Designing a minibinder for a Bacteroidota response regulator

The target, a response regulator from Bacteroidota: MSAPVTCFLIDDDEDDQELFTLALKKVDPTLTCVVADDCGEALEKLRKEETFMPKYIFLDLNMPRMHGKQCLMELKKIARIEHIPIIIYSTSSELKDIQETKALGASDFLTKPPLISTLTNRLAKLLYDRPAA

The starting binder, 64 residues long: SLSLFQRFVAMAKLLMSLAKNDEEYREYLRENPEAARAFREDVKDSKILMKRARKRERRKGGNR

A model of the two together, with the target as the first chain:
């Protein structure tokens, strides 16, 4: 189906935000990316804007003021969005982080690859089940 | 620790150096058109994103 998909990225780094957004555009130019710079902003938006319903949430673990694992726990308390997959999007590849975030309710863990071409392929597979290149 | 963006820029620079200085890498790119396209796009994107990041940094931190 061709309906637009909204991804919600929670990441405090403006350069990383732009890199992710560019990769999403390469996957499918109809994708929309909404960004929150920190967890407090993200929680406020999700709590206040009852019509805001992203299809995916991407959550960075490395953010100031609230660690990403705490943010994940707070997101999981919001009943309205309980069905929305939360994908950890982090520079970490540590098994501990993967296991702990899965136990806290993350749907998947995507280690940030250092090339846009690689990120684009991984996002295409995750969002659309296309083969990785 | 380096941000994803910093790692992306570092990796793109490494690949540019290999394309300039390493005949095996150039042969690999010639033999693999999709890899060559990815290389060109990653290089192009790195230059665009680096220029934008510098502009953002100047607005936040003053002139350089």
């Amino acid at each position: 189906m061709s309906a637009p998909v909204t991804c919600f990225l929670i990441d405090d780094d403006e350069d990383d935000q732009e890199l992710f957004t560019l990769a999403l555009k390469k996957v499918d130019p109809t994708l929309t990316c909404v960004v929150a710079d920190d967890c407090g902003e993200a929680l406020e938006k999700l709590r206040k804007e009852e019509t805001f319903m992203p299809k995916y949430i991407f959550l960075d673990l490395n953010m100031p003021r609230m660690h990403g694992k705490q943010c994940l726990m707070e997101l999981k308390k919001i009943a309205r969005i309980e069905h929305i997959p939360i994908i950890i999007y982090s520079t970490s590849s540590e098994l501990k982080d993967i296991q702990e975030t899965k136990a806290l309710g993350a749907s998947d863990f995507l280690t940030k690859p250092p090339l846009i071409s690689t990120l684009t392929n991984r996002l295409a597979k995750l969002l659309y089940d296309r083969p990785a290149a | 620790s380096l941000s994803l963006f910093q790692r992306f820029v570092a990796m793109a620079k490494l690949l540019m150096s290999l394309a300039k200085n390493d005949e095996e890498y150039r042969e690999y790119l010639r033999e693999n058109p999709e890899a060559a396209r990815a290389f060109r796009e990653d290089v192009k994107d790195s230059k665009i994103l680096m220029k934008r990041a510098r502009k953002r940094e100047r607005r936040k931190g003053g002139n350089r």

The target's site has a nonpolar patch made of Leu19, Leu22, Pro114, Leu115 and Ile116. Around it lie an acidic stretch (Asp13, Glu14, Asp15, Asp16 and Glu18) and polar residues such as Lys26 and Ser117. The binder meets this surface with its first and third helices. Every structure and binding effect described here comes from computation, and none has been measured. All mutations are in the binder, and each variant is built on, and compared with, the best design so far.

Binder Leu49, in the third helix, rests against target Glu18, Leu19 and Leu22. What happens with lysine in place of Leu49?

Result: Computed binding goes down sharply, and the binder has no reliable placement. Although lysine might pair with target Glu18, the likely cost is a charge pressed against two leucines.

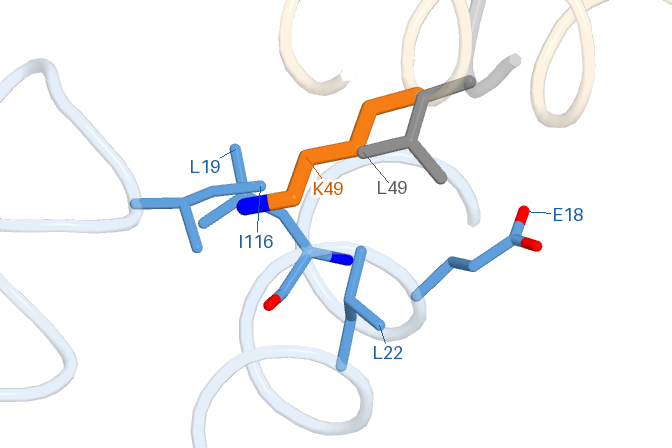
Lysine in place of Leu49, overlaid on the earlier pose, with the old side chain gray, the new one orange, and target Glu18, Leu19, Leu22 and Ile116 blue. Each close-up shows one of several predicted models, with close polar atoms joined by dashes; a bond that most other predictions lack is treated as absent in the text.

One turn along, binder Arg52 forms a salt bridge with target Glu18. What does glutamine in place of Arg52 do?

Result: Predicted binding is essentially unchanged, and the mutation is not kept. Glutamine only grazes target Glu18. The bridge seems dispensable, perhaps because binder Arg56 also pairs with that glutamate.

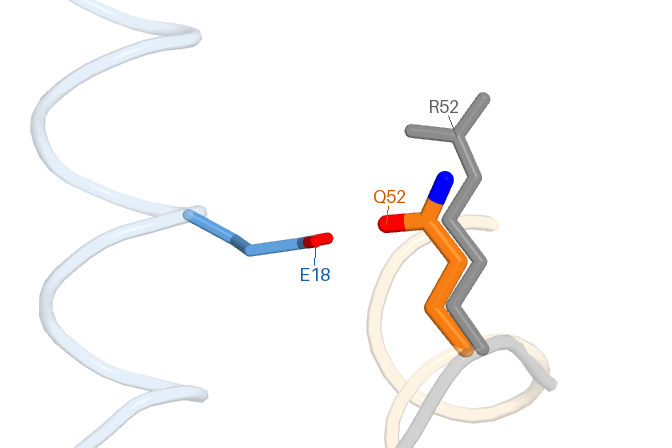
Glutamine in place of Arg52, beside target Glu18.

In the same helix, Glu41 and Asp45 both pair with target Lys26, Asp45 also touches target Leu22 and Ile116, and Glu57 has no lasting contact. What about aspartate in place of Glu41, serine in place of Asp45 and lysine in place of Glu57?

Result: Computed binding stays about level, so the starting design stands. Binder Asp41 hardly reaches target Lys26, and Lys57 finds no partner. Ser45 hydrogen-bonds to that target lysine and still meets target Ile116, which may offset the lost salt bridges.

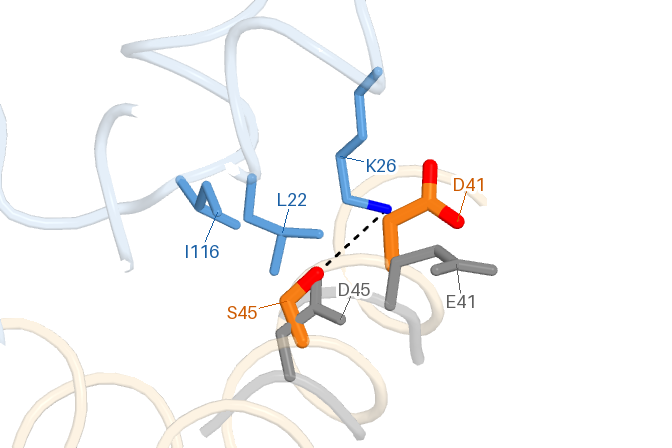
Serine in place of Asp45 and aspartate in place of Glu41, with target Leu22, Lys26 and Ile116.

Binder Asp42, also in the third helix, leans on target Leu115 and hydrogen-bonds to both the backbone and side chain of target Ser117. How does alanine in place of Asp42 fare?

Result: The predicted effect is strongly negative, with no dependable bound arrangement. A methyl group cannot accept hydrogen bonds, which suggests that the aspartate anchors the helix here.

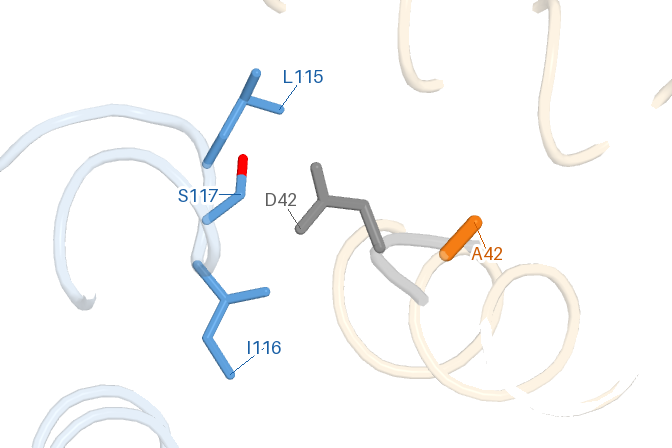
Alanine in place of Asp42, with target Leu115, Ile116 and Ser117.

Farther along that helix, Arg56 forms salt bridges with target Glu14, Asp15 and Glu18. What follows from alanine in place of Arg56?

Result: This is predicted to impair binding severely, leaving the complex uncertain. The broad, positive tip of arginine can engage several carboxylates at once, and probably secures the helix to the acidic stretch.

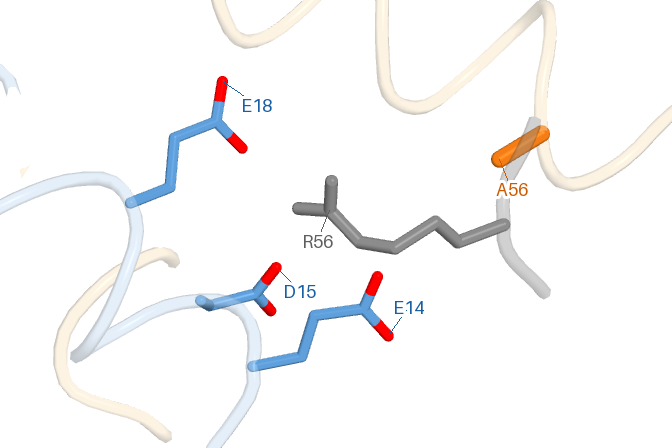
Alanine in place of Arg56, with target Glu14, Asp15 and Glu18.

Binder Asp42, Asp45 and Arg56 face the target's Ser117, Lys26 and acidic stretch, respectively. What if we put glutamate in place of Asp42, glutamine in place of Asp45 and aspartate in place of Arg56?

Result: Predicted binding is greatly reduced, and no clear docking emerges. A negative charge at position 56 plausibly repels the target's acids, though the other mutations may contribute.

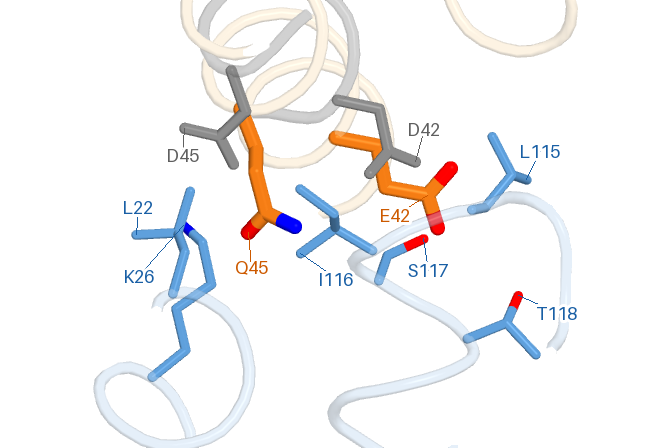
Glutamine in place of Asp45 and glutamate in place of Asp42, overlaid on the earlier pose, with target Leu22, Lys26, Leu115, Ile116, Ser117 and Thr118.

In the binder's first helix, Phe5 touches target Asp15 and makes a backbone hydrogen bond to target Asp16, while Leu15 meets target Leu115. What comes of histidine in place of both Phe5 and Leu15, with glutamine in place of the salt-bridging Arg56?

Result: Computed binding falls steeply, and the binder's position is unresolved. Losing the charge at 56 could suffice, judging by alanine there, so we learn little about the histidines.

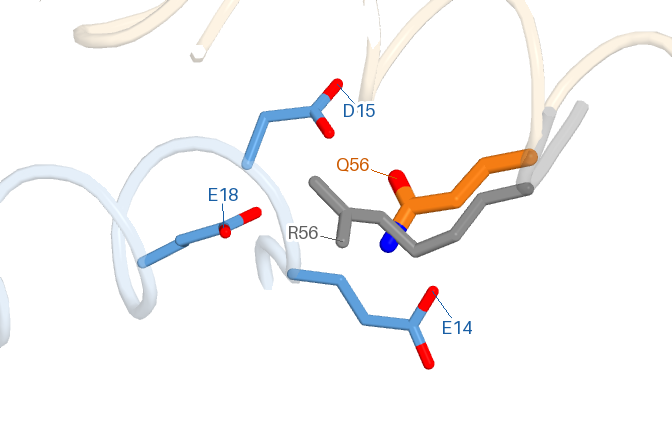
Glutamine in place of Arg56, overlaid on the earlier pose, with target Glu14, Asp15 and Glu18.

Binder Phe8, in the first helix, nestles among target Leu19, Pro114, Leu115 and Ile116. Binder Ser3, in a loop, brushes target Asp13 and Asp16. What about asparagine in place of Ser3, tryptophan in place of Phe8 and, beside target Leu115, phenylalanine in place of Leu15?

Result: The predicted effect is large and negative, without a trustworthy pose. The bigger rings may crowd the nonpolar patch, but no single mutation is isolated.

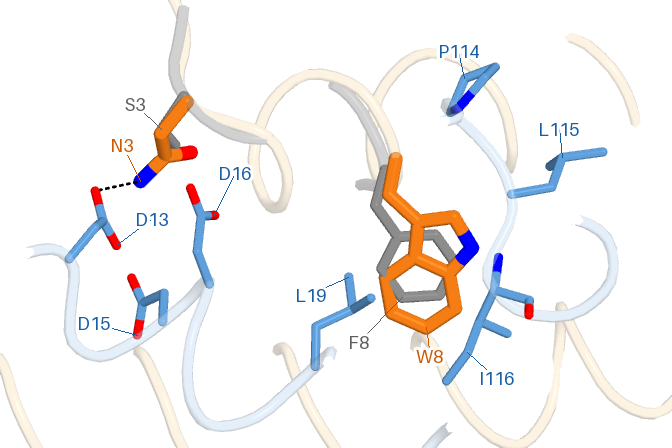
Tryptophan in place of Phe8 and asparagine in place of Ser3, with target Asp13, Asp15, Asp16, Leu19, Pro114, Leu115 and Ile116.

Binder Arg7, in the first helix, lies against target Thr91, and Ala38, in the third, skims target Ser117. What do leucine in place of Arg7, serine in place of the patch-facing Phe8 and glutamate in place of Ala38 do?

Result: Predicted binding is reduced, and the new contacts cannot be read reliably. Serine probably leaves the ring's space unfilled, although its share of the loss is unknown.

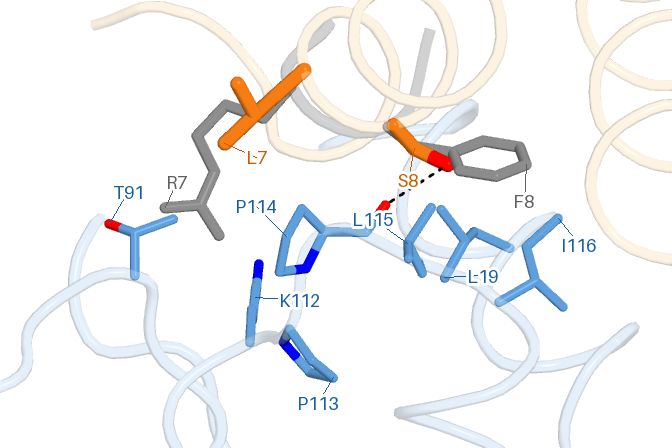
Serine in place of Phe8 and leucine in place of Arg7, with target Leu19, Thr91 and Lys112 through Ile116.

Binder Ala12 sits in the first helix with no stable target contact. What happens with valine in place of Ala12?

Result: Computed binding goes up sharply, and this variant becomes the best design so far. Val12 makes only glancing contact with target Leu115, so the contacts do not explain the size of the gain. It may fill a gap or steady the binder's own helices.

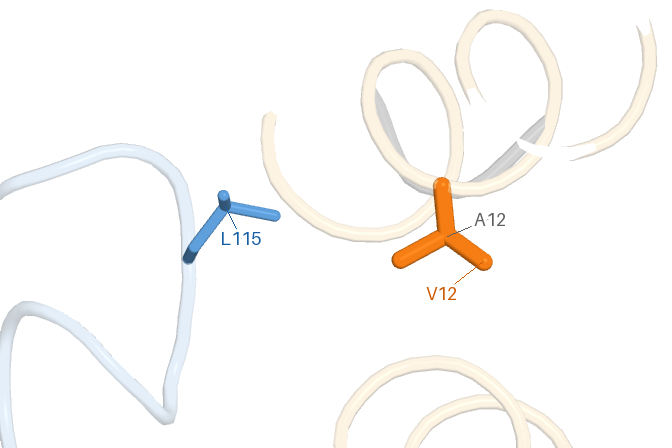
Valine in place of Ala12, beside target Leu115.

With Val12 carried forward, the binder's loop residue Ser3 still lightly touches target Asp13 and Asp16. What does alanine in place of Ser3 do?

Result: The mutation is predicted to impair binding. Alanine keeps the same faint contacts, so these offer no explanation. Serine often caps the start of a helix, and losing that role is one possibility.

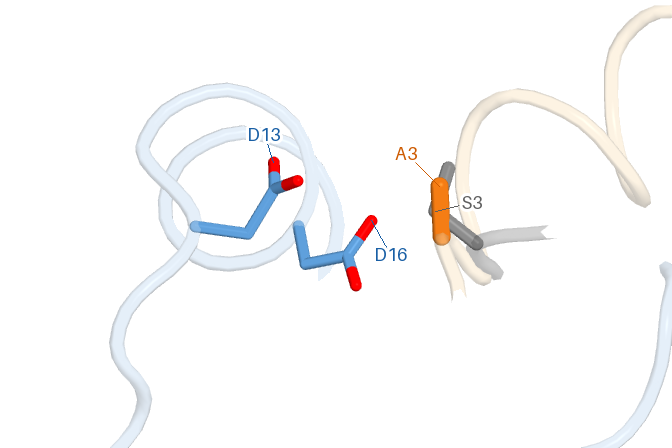
Alanine in place of Ser3, with target Asp13 and Asp16.

Binder Leu4, in the first helix, contacts target Leu19 and Lys112, and its backbone hydrogen-bonds to target Asp16. Binder Asp45 and Leu49 both touch target Leu22. What about methionine in place of Leu4, proline in place of Asp45 and phenylalanine in place of Leu49?

Result: Predicted binding is much reduced, with no settled placement. Proline may distort the third helix, and phenylalanine may be too bulky, but these effects cannot be separated from methionine's.

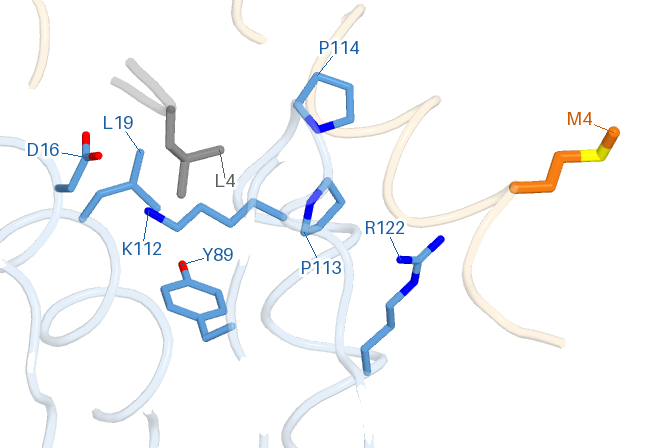
Methionine in place of Leu4, overlaid on the earlier pose, with target Asp16, Leu19, Tyr89, Lys112, Pro113, Pro114 and Arg122.

Binder Leu49 still covers target Glu18, Leu19 and Leu22. How does a small, uncharged serine in place of Leu49 fare?

Result: Computed binding drops heavily, and the pose becomes uncertain. Together with the lysine variant, this suggests that the position needs nonpolar bulk, beyond simply being uncharged.

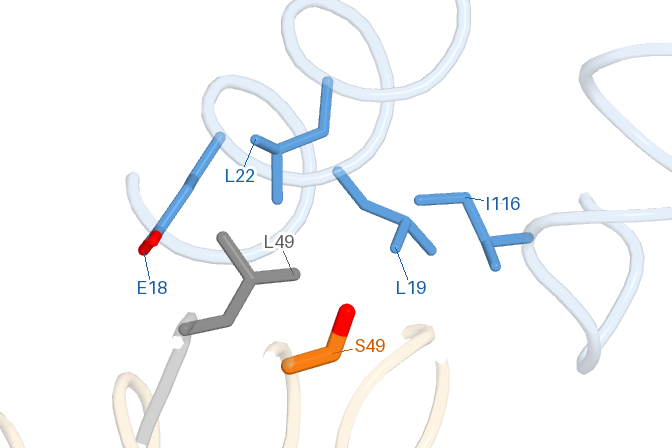
Serine in place of Leu49, with target Glu18, Leu19, Leu22 and Ile116.

Binder Phe8 and Leu49 share target Leu19, while Arg56 now pairs with target Asp15 and Glu18. What follows from tryptophan in place of Phe8, glutamate in place of Leu49 and lysine in place of Arg56?

Result: The combination is predicted to impair binding greatly and yields no convincing complex. Glutamate beside the target's leucines and Glu18 is a likely liability. Whether tryptophan or lysine would be tolerated alone remains open.

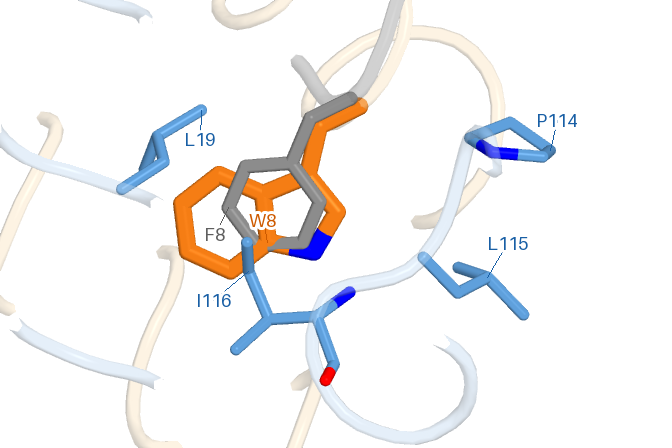
Tryptophan in place of Phe8, with target Leu19, Pro114, Leu115 and Ile116.

Binder Leu14 in the first helix and Ser46 in the third have no persistent target contact, whereas Asp45 meets target Leu22 and Lys26. What if we put tyrosine in place of Leu14, serine in place of Asp45 and phenylalanine in place of Ser46?

Result: The predicted effect is strongly negative, and the binder cannot be placed with confidence. Ser45 is tolerated in an earlier combination, so suspicion falls on the new rings, which may disturb how the binder's helices fit together.

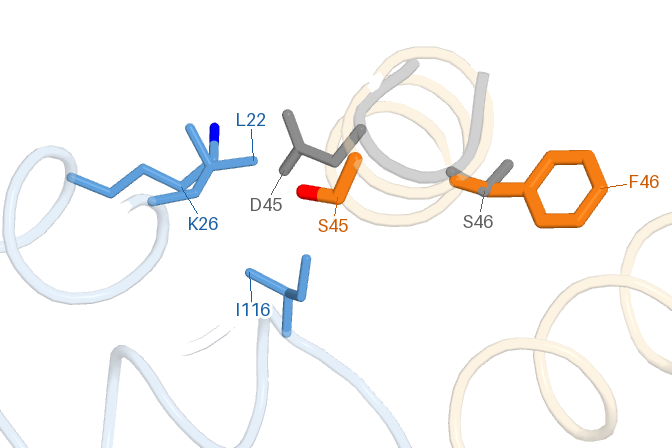
Serine in place of Asp45 and phenylalanine in place of Ser46, overlaid on the earlier pose, with target Leu22, Lys26 and Ile116.

Binder Met11, in the first helix, lies across target Pro114 and Leu115. Recall that Leu4 bonds through its backbone to target Asp16, and Asp45 pairs with target Lys26. What comes of proline in place of Leu4, valine in place of Met11 and serine in place of Asp45?

Result: Computed binding goes far down, leaving no reliable contacts to inspect. Proline has no backbone amide hydrogen to donate, and valine lacks methionine's reach; either could contribute.

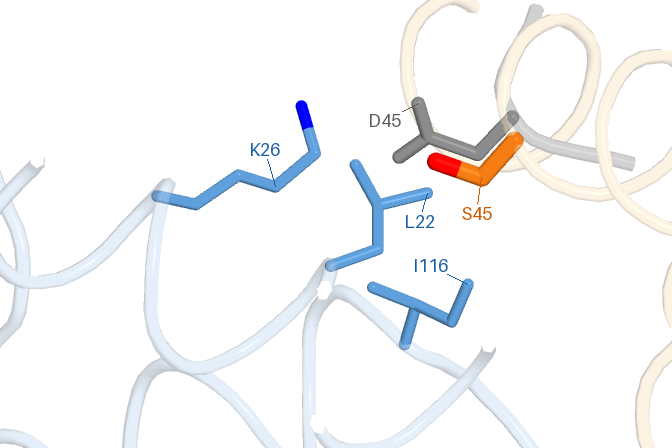
Serine in place of Asp45, overlaid on the earlier pose, with target Leu22, Lys26 and Ile116.

Binder Leu4 rests on target Leu19 and Lys112. In the third helix, Arg52 pairs with target Glu18, and Ala53 just reaches target Asp15. What do glutamine in place of Leu4, leucine in place of Arg52 and lysine in place of Ala53 do?

Result: Predicted binding is improved, and all three mutations join Val12 in the best design so far. Gln4 keeps leucine's contacts and adds hydrogen bonds to target Tyr89 and the backbone of target Pro113. Lys53 lies against target Asp15 in a salt bridge, while Leu52 only grazes target Glu18. Binder Asp45 also gains packing against target Lys26. The new polar contacts plausibly outweigh a bridge that already looks expendable, though no mutation can take sole credit.

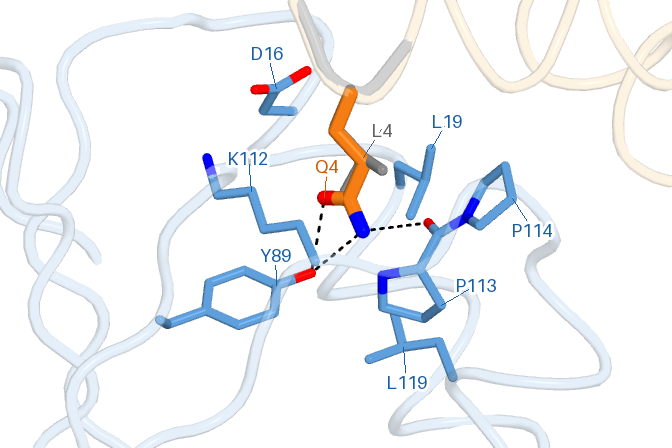
Glutamine in place of Leu4, with target Asp16, Leu19, Tyr89, Lys112, Pro113, Pro114 and Leu119.

Binder Phe8 occupies the nonpolar patch, Asp45 meets target Leu22, Lys26 and Ile116, and Glu34, in the third helix, has no regular target partner. What about glutamate in place of Phe8, methionine in place of Glu34 and isoleucine in place of Asp45?

Result: Computed binding falls greatly, and the binder adopts a different pose. Glu8 scarcely meets target Leu115, Ile45 retains only target Ile116, and Met34 makes no lasting contact. Trading the central ring for a charge is a likely cause, perhaps compounded by the lost salt bridge.

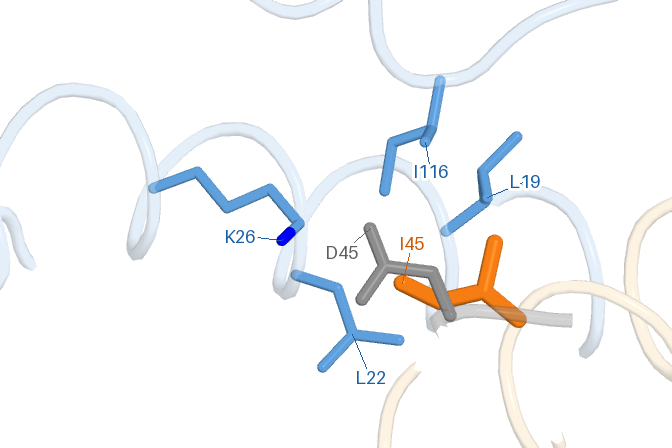
Isoleucine in place of Asp45, with target Leu19, Leu22, Lys26 and Ile116.

The best design overall carries Gln4, Val12, Leu52 and Lys53. Its predicted binding is far better than the starting design's, and its interface is modelled with confidence.

Its sequence: SLSQFQRFVAMVKLLMSLAKNDEEYREYLRENPEAARAFREDVKDSKILMKLKRKRERRKGGNR

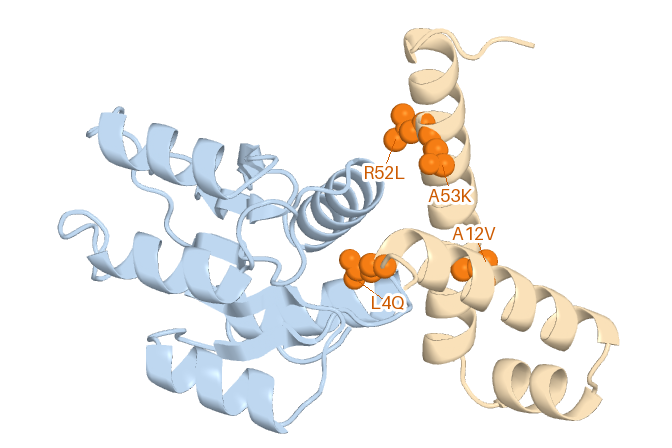
The final complex, with the target pale blue, the binder pale orange and the side chains that differ from the start as orange spheres.

The predictions favor a binder that covers the target's nonpolar patch with well-fitted nonpolar side chains: phenylalanine at 8 and leucine at 49, supported by Met11 and Leu15. The case for Leu49 rests on single mutations, whereas the other three change only in combinations. Valine at 12 is strongly favored over alanine, despite its slight contact.

Around that center, the predictions favor matched polar groups: aspartate at 42 to hydrogen-bond with target Ser117, and arginine at 56 facing the acidic stretch. Glutamine at 4, reaching target Tyr89 and Pro113, and lysine at 53, pairing with target Asp15, are favored as part of one combination. Binder position 52 appears permissive, and positions 41 and 45 accept shorter polar side chains in one variant.

The computed outcomes argue against charged or small polar residues at binder positions 8 and 49, and against removing the carboxylate at 42, the positive charge at 56 or the serine at 3. More tentatively, they discourage prolines in the contacting helices and bulkier rings in or beside the interface.